# Side-chain requirements for a minibinder against a Christensenella shell protein

A site that combines exposed aliphatic side chains with the edge of a β-sheet poses a twofold chemical problem: a binder must shield the hydrocarbon from water while supplying partners for the polar groups it buries. Such a site was examined on a major carboxysome shell protein 1A family protein from Christensenella, using a 64-residue minibinder. All structures and changes in binding were computed, and none was measured at the bench.

Target sequence: MAKKKETIGTGKARTSAAGQKKMPRVQKKDALGIVECRGITAAIEAADSMVKTANVEVIGSQKIGNALIYTAVIGEVDAVREAVKAGSETAQRLGELYAAHVMTRPDDTIFEIIEIISR

Starting binder: MNPRYIVVVIEKDPNNLRVTVVTADDEEAAIAEARKSLKGPKRFEPVVVTSITEALSAVQEAKR

Folding the sequences together gives this model.
Amino acid sequence: MAKKKETIGTGKARTSAAGQKKMPRVQKKDALGIVECRGITAAIEAADSMVKTANVEVIGSQKIGNALIYTAVIGEVDAVREAVKAGSETAQRLGELYAAHVMTRPDDTIFEIIEIISR
Amino acid sequence: MNPRYIVVVIEKDPNNLRVTVVTADDEEAAIAEARKSLKGPKRFEPVVVTSITEALSAVQEAKR
């Protein structure tokens, strides 16, 4: 004859998402890469190429105005350079590459502005 | 869907820069919308930018 006892567990695993304030994932030494292009297909494929080619994280992607779509990535400077190269090559092939840019040590203000633009 | 515009606002004396994003039908409407969020009598030059790269370059130049 076996009886199961319920023990007092720490069943309060409720974590309110509103109660956690997540810092941006940007690290002190992160570089920033941006690929801008025209064409939604080109932009999607460029972003995919960037993350598959190098160890980078997308921190923003938006269409601005009537035409331009950007993808912004962060990571180590060499990874970001590789990602931007791959992304810009993909964007040129599938659409119109407008700009490709790498900032090796962007100021915190730069990341704040990207967050505002990407919201 | 209305487009998003980046409006860079440069206040002269002091040289302060603000960036805002607005949804508007066109660039003139975007400037008008951005002006609504500004307070006080200030000398400023709002510029609509459709390229994030150009907006970030403007920010870096203002900070020097």

In the starting model, which served as the first lead, the binder's first strand ran beside target I64 and G65. Its second helix crossed the target sheet at E36, Y70 and Y98 and met an isoleucine-rich target helix bearing I110, I113, I114 and I117.

## 1. Y5W and V49R

Relative to the starting design, Y5W with V49R made the binder a better predicted partner for the target. Y5 had rested on target G65 and V49 had grazed I64, but neither replacement made a steady contact. The pose shifted, bringing binder V8 against target I113 and binder L17 against E112 and I113. The benefit may therefore have been indirect. Both substitutions were carried forward.

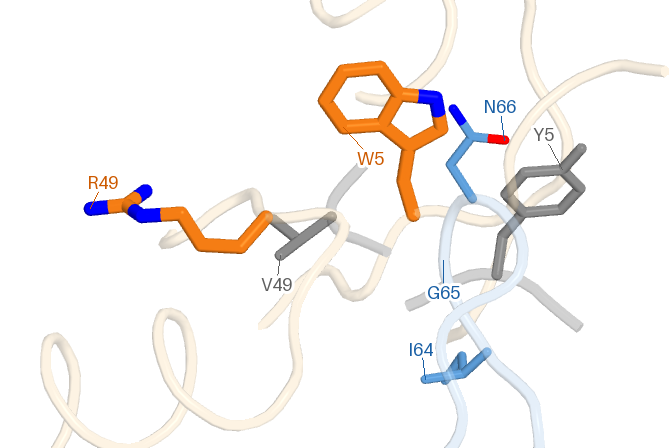
Y5W and V49R near target I64, G65 and N66, with old side chains gray, new ones orange and target residues blue. The close-ups each come from a single predicted structure, whose polar contacts are dashed; the discussion ignores those that don't recur across predictions.

## 2. L17Y and S57W

The L17Y/S57W variant, set against the current lead, was a weaker binder in the prediction. Tyrosine reached target T109, I113 and I116 and hydrogen-bonded to E112, while tryptophan covered I34 and H101 to M103, where serine had made only glancing contact. These broader contacts did not explain the decline, and the pair was discarded.

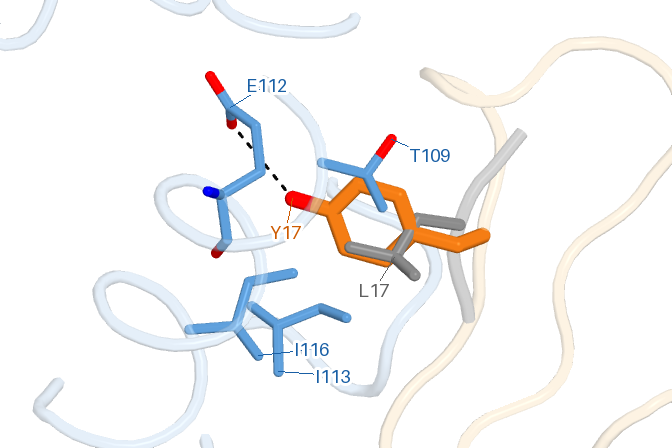
L17Y with target T109, E112, I113 and I116, the old binder superposed on the new pose.

## 3. V59L

For V59L, modelled binding worsened sharply. Valine had touched target I110 and I113, whereas leucine kept only I113, and binder V8 and L17 lost their hold on the target helix. The longer side chain may have wedged the surfaces apart.

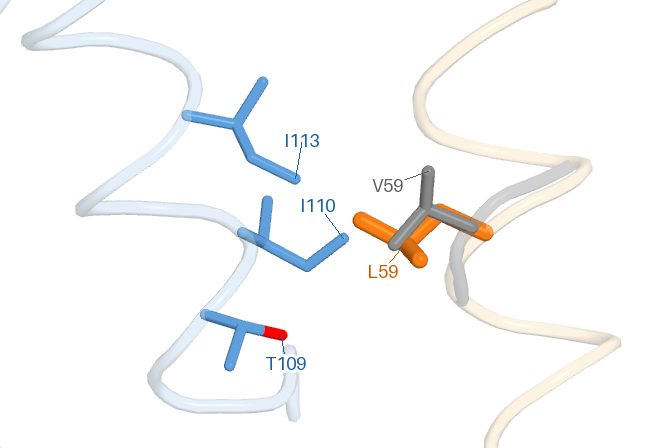
V59L beside target T109, I110 and I113.

## 4. L17I and T53I

Following L17I and T53I, the binder was expected to bind more weakly. I17 lost leucine's contacts with target E112 and I113. I53 lay against the target sheet, but the hydrogen bonds from position 53 to target E36 disappeared. Covering a carboxylate while removing its hydroxyl partner was plausibly costly, although either substitution could have been responsible.

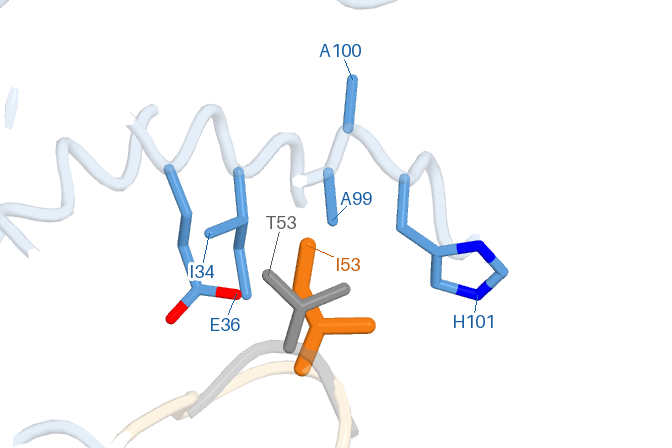
T53I among target I34, E36, A99, A100 and H101.

## 5. V19M and I52S

With V19M and I52S, the binding outlook was strongly negative, and no reliable complex was predicted. V19 had lain against target I113, I116 and I117, and I52 against Y70 and I117. A small polar serine would cover that hydrophobic surface poorly, but its effect could not be separated from that of methionine.

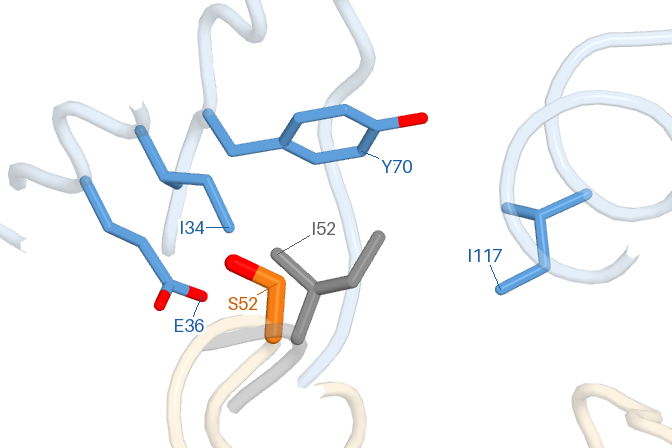
I52S with target I34, E36, Y70 and I117, the variant superposed on the earlier pose.

## 6. P3I

Relative to the current lead, P3I made the binder a far better predicted partner. Proline had only brushed target G65 and N66, whereas isoleucine settled against both. Binder T50 gained a main-chain hydrogen bond to G65, and binder R4 and V21 gained contacts with target I64 and I117, respectively. Replacing the rigid ring with a residue suited to extended backbones probably helped seat this edge. The variant became the current lead.

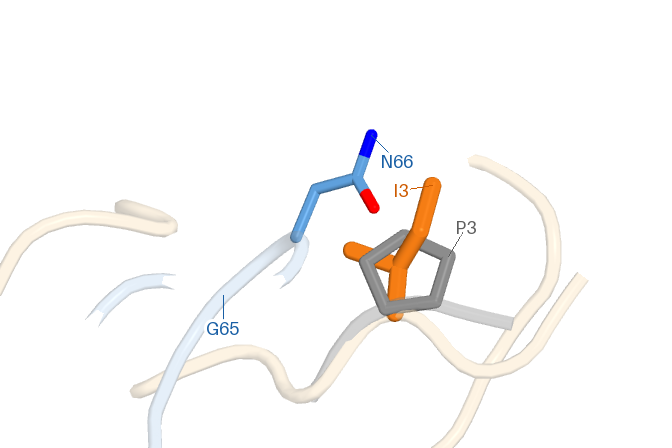
P3I beside target G65 and N66, the old binder superposed on the new pose.

## 7. L17P

The L17P variant was a weaker binder than the current lead in the model. Leucine had spanned target T109, E112 and I113, but proline retained only E112, and binder Q60 lost its hydrogen bonds to the backbone of target R105 and D107. Proline's short reach and missing amide hydrogen probably suited this strand poorly.

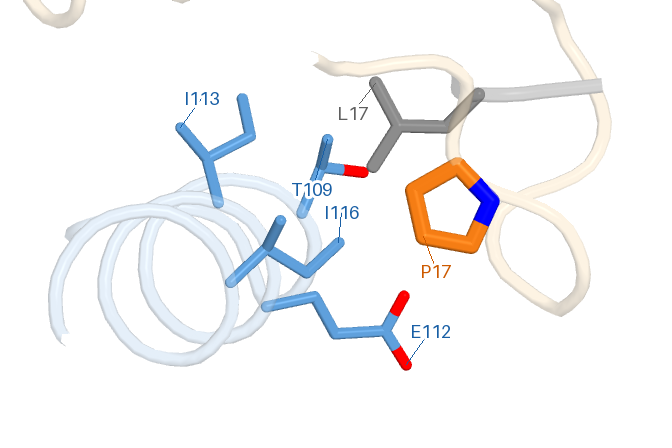
L17P facing target T109, E112, I113 and I116.

## 8. I3V and L17S

When I3V was combined with L17S, computed binding worsened greatly. V3 kept target G65 but lost N66, and S17 made no lasting contact with the target helix. Both substitutions removed hydrocarbon from the interface, so either may have contributed.

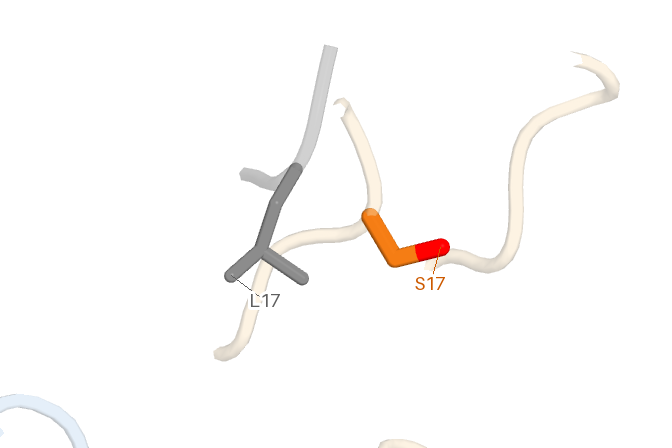
L17S, with the old binder superposed on the new pose and no target residue close enough to draw.

## 9. N2Q and L17I

Following N2Q and L17I, the binder was predicted to bind much more weakly. Q2 lost asparagine's marginal contact with target G65, and I17 only skimmed I113. Isoleucine had again failed to reproduce leucine's contacts, suggesting that the branch point mattered, although this substitution was never tested alone.

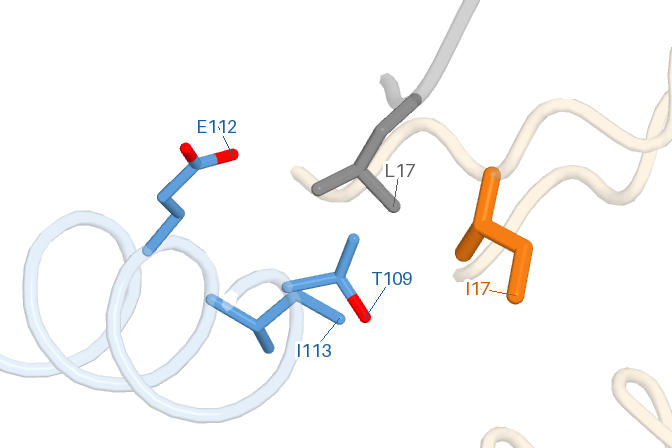
L17I near target T109, E112 and I113.

## 10. I52V

For I52V, the predicted outlook was markedly negative. Valine preserved the backbone hydrogen bond to target E36 and the contact with Y70, and also touched I64 and I117, so local contacts did not explain the loss. Binder I3 and T50, however, lost interactions with target G65, hinting that the smaller residue disturbed the neighbouring edge.

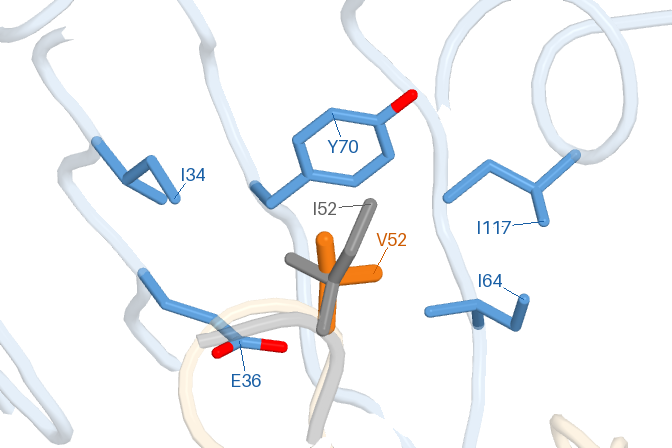
I52V among target I34, E36, I64, Y70 and I117.

## 11. E54D

Relative to the current lead, E54D made the binder a far poorer partner in the calculation. Like glutamate, aspartate touched target Y98 and hydrogen-bonded to it, but distant contacts from binder I3, V8 and L17 disappeared. Maintaining the bond with a shorter side chain may have pulled the binder out of alignment.

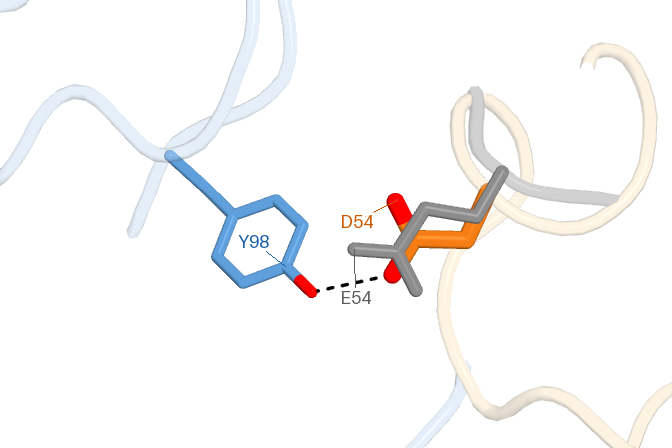
E54D beside target Y98.

## 12. A29S and E54Q

The A29S/E54Q variant was predicted to be a weaker binder than the current lead. Position 29 made no steady target contact in either form. Q54 still hydrogen-bonded to target Y98 but no longer packed against it, and the pose shifted, separating binder I3 from target G65 and N66. Together with E54D, this suggested that both length and charge might matter.

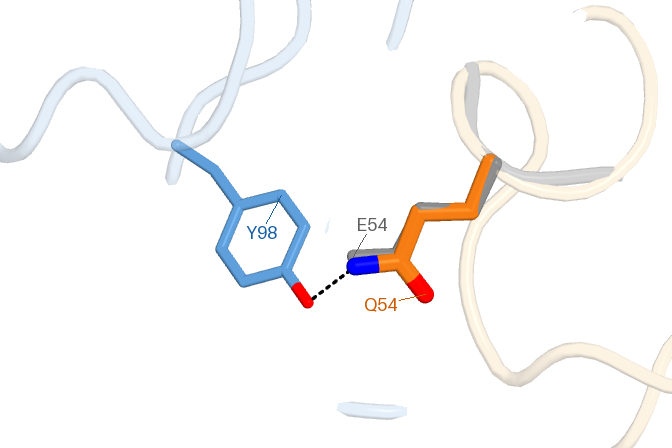
E54Q beside target Y98.

## 13. D25E and K63D

For D25E with K63D, modelled binding deteriorated severely. Position 25 stayed clear of the target. Binder K63 had rested against target D107, and its replacement placed one carboxylate near another. Repulsion was a likely cause, although the substitutions were not separated.

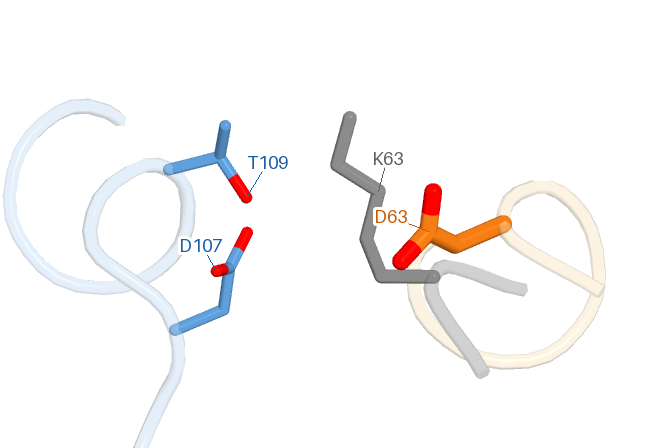
Binder K63D near target D107 and T109.

## 14. V21T

Following V21T, the binder was expected to bind about as strongly as before. Threonine, similar in shape to valine, kept target I117 but lost I64 as the pose shifted. A hydroxyl thus seemed tolerable here, but without a clear gain the current lead was retained.

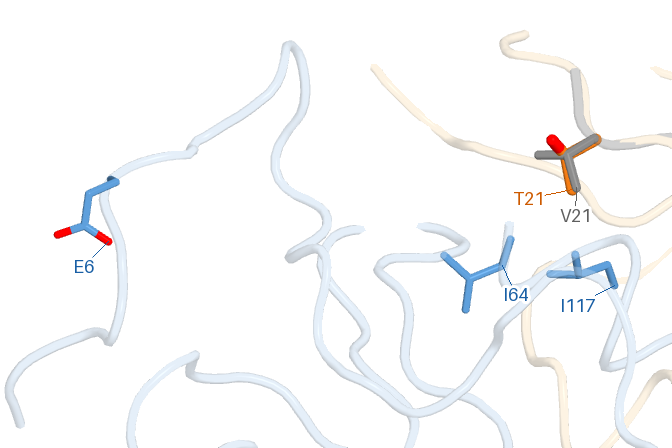
V21T near target E6, I64 and I117.

## 15. L56E and S57D

With L56E and S57D, the computed outlook was strongly negative, and the binder could not be placed with confidence. L56 had nestled among target I110, I113 and I114, while S57 had only approached H101 and M103. Burying a carboxylate among isoleucines would be expensive, though the second acid may also have contributed.

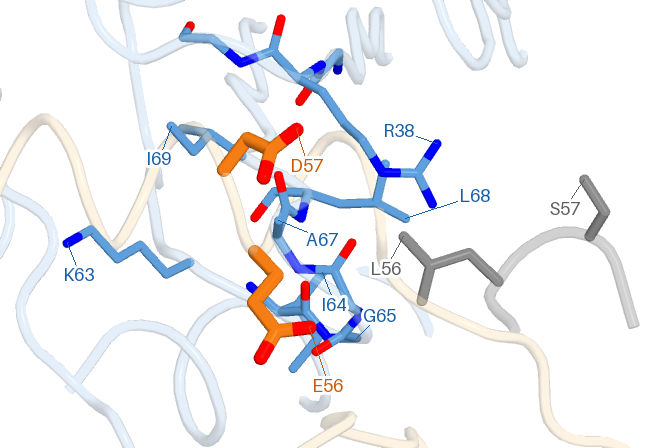
L56E and S57D superposed on the earlier pose, with target C37 to G39 and K63 to I69.

## 16. L56P

Relative to the current lead, L56P made the binder a far poorer predicted partner, again without a dependable pose. Proline would be expected both to withdraw leucine's bulk from the target's isoleucine cluster and to distort the binder's second helix.

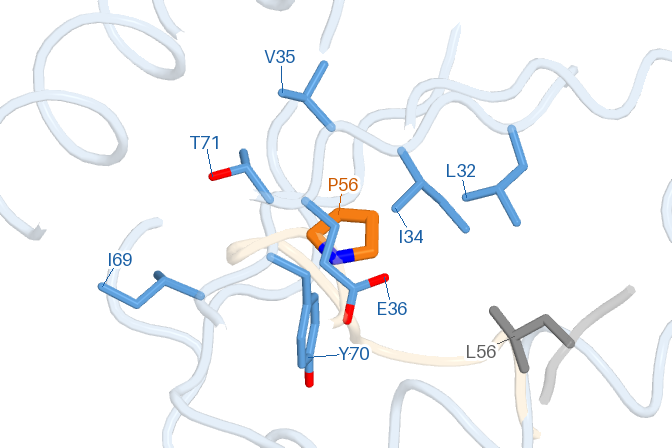
L56P superposed on the earlier pose, with target L32, I34 to E36 and I69 to T71.

## 17. R4W

The R4W variant was a much weaker binder in the model. Arginine had lain along target I64 and hydrogen-bonded to the backbone of target K63. Tryptophan lost both interactions and leaned on Q62 in a shifted pose. Its main-chain bond to G65 survived, but apparently could not compensate.

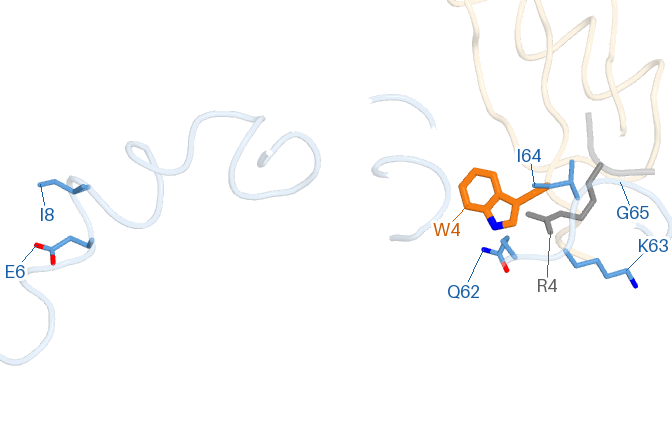
R4W beside target Q62, K63, I64 and G65.

## 18. R4N

For R4N, predicted binding worsened. Asparagine touched only target G65, the pose moved, and binder I6 and V21 lost target I117. Neither a short amide nor a bulky ring had reproduced arginine's interactions, suggesting a need for a long, flexible hydrogen-bond donor.

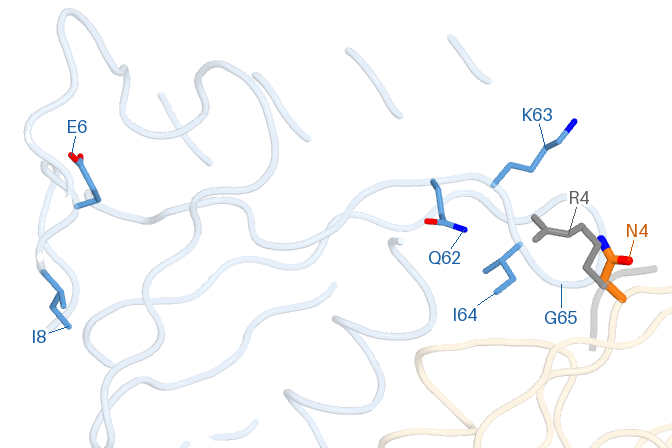
R4N beside target Q62, K63, I64 and G65.

## 19. A24Q and I52M

Following A24Q and I52M, the binder was predicted to bind far more weakly. Position 24 had no steady target contact. Methionine kept target E36 and Y70 and extended to I114 and I117, yet binder I3 lost target N66 and binder V8 lost I113. As with valine, additional local contacts accompanied losses elsewhere, perhaps because isoleucine's shape positioned the helix.

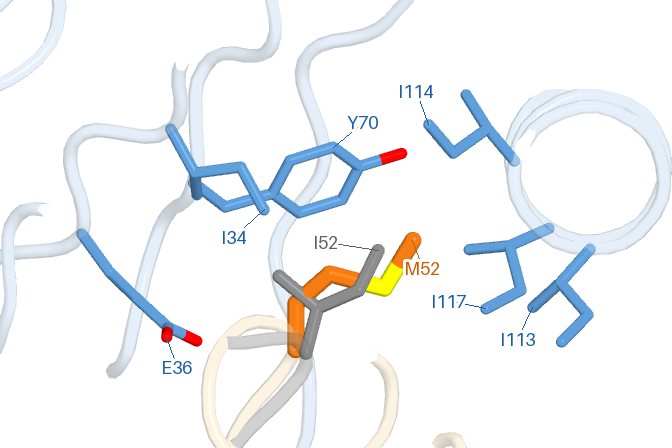
I52M among target I34, E36, Y70, I113, I114 and I117.

## The final design and the preferences of the target

The best design was that of variant 6, carrying P3I, Y5W and V49R. Its interface was modelled with confidence, and it was predicted to bind far better than the starting design.

Final binder: MNIRWIVVVIEKDPNNLRVTVVTADDEEAAIAEARKSLKGPKRFEPVVRTSITEALSAVQEAKR

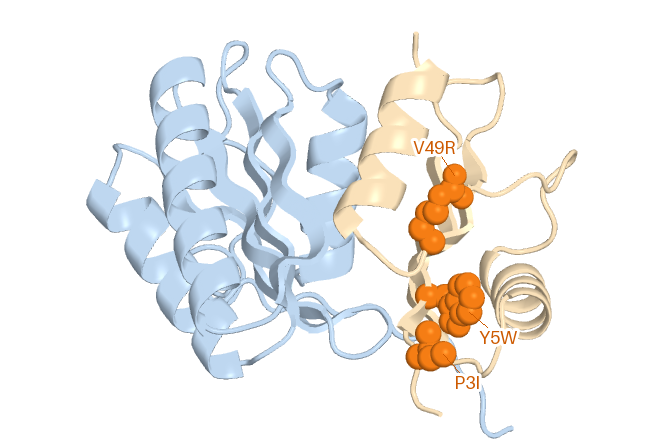
The final complex, with the target pale blue, the binder pale orange and side chains differing from the start as orange spheres.

The predictions favored aliphatic side chains of closely matched shape against the target helix: binder L17, L56 and V59, supported by I6, V8 and V19, with threonine tolerated at position 21. Along target K63 to N66, they favored isoleucine at binder position 3, arginine at 4 and main-chain hydrogen bonds from R4 and T50. On the target sheet, the preferred arrangement placed binder I52 against Y70, the hydroxyls of S51 and T53 beside E36, and E54 against Y98. Binder Q60 and K63 completed the interface at the target loop around D107, although several of these positions were never varied alone.

The predictions argued against proline at binder positions 3, 17 and 56, and against acids facing the target's isoleucine cluster or D107. Even conservative changes of size at binder positions 52, 54 and 59 were disfavored, and extra local contacts offered no advantage when the rest of the interface loosened.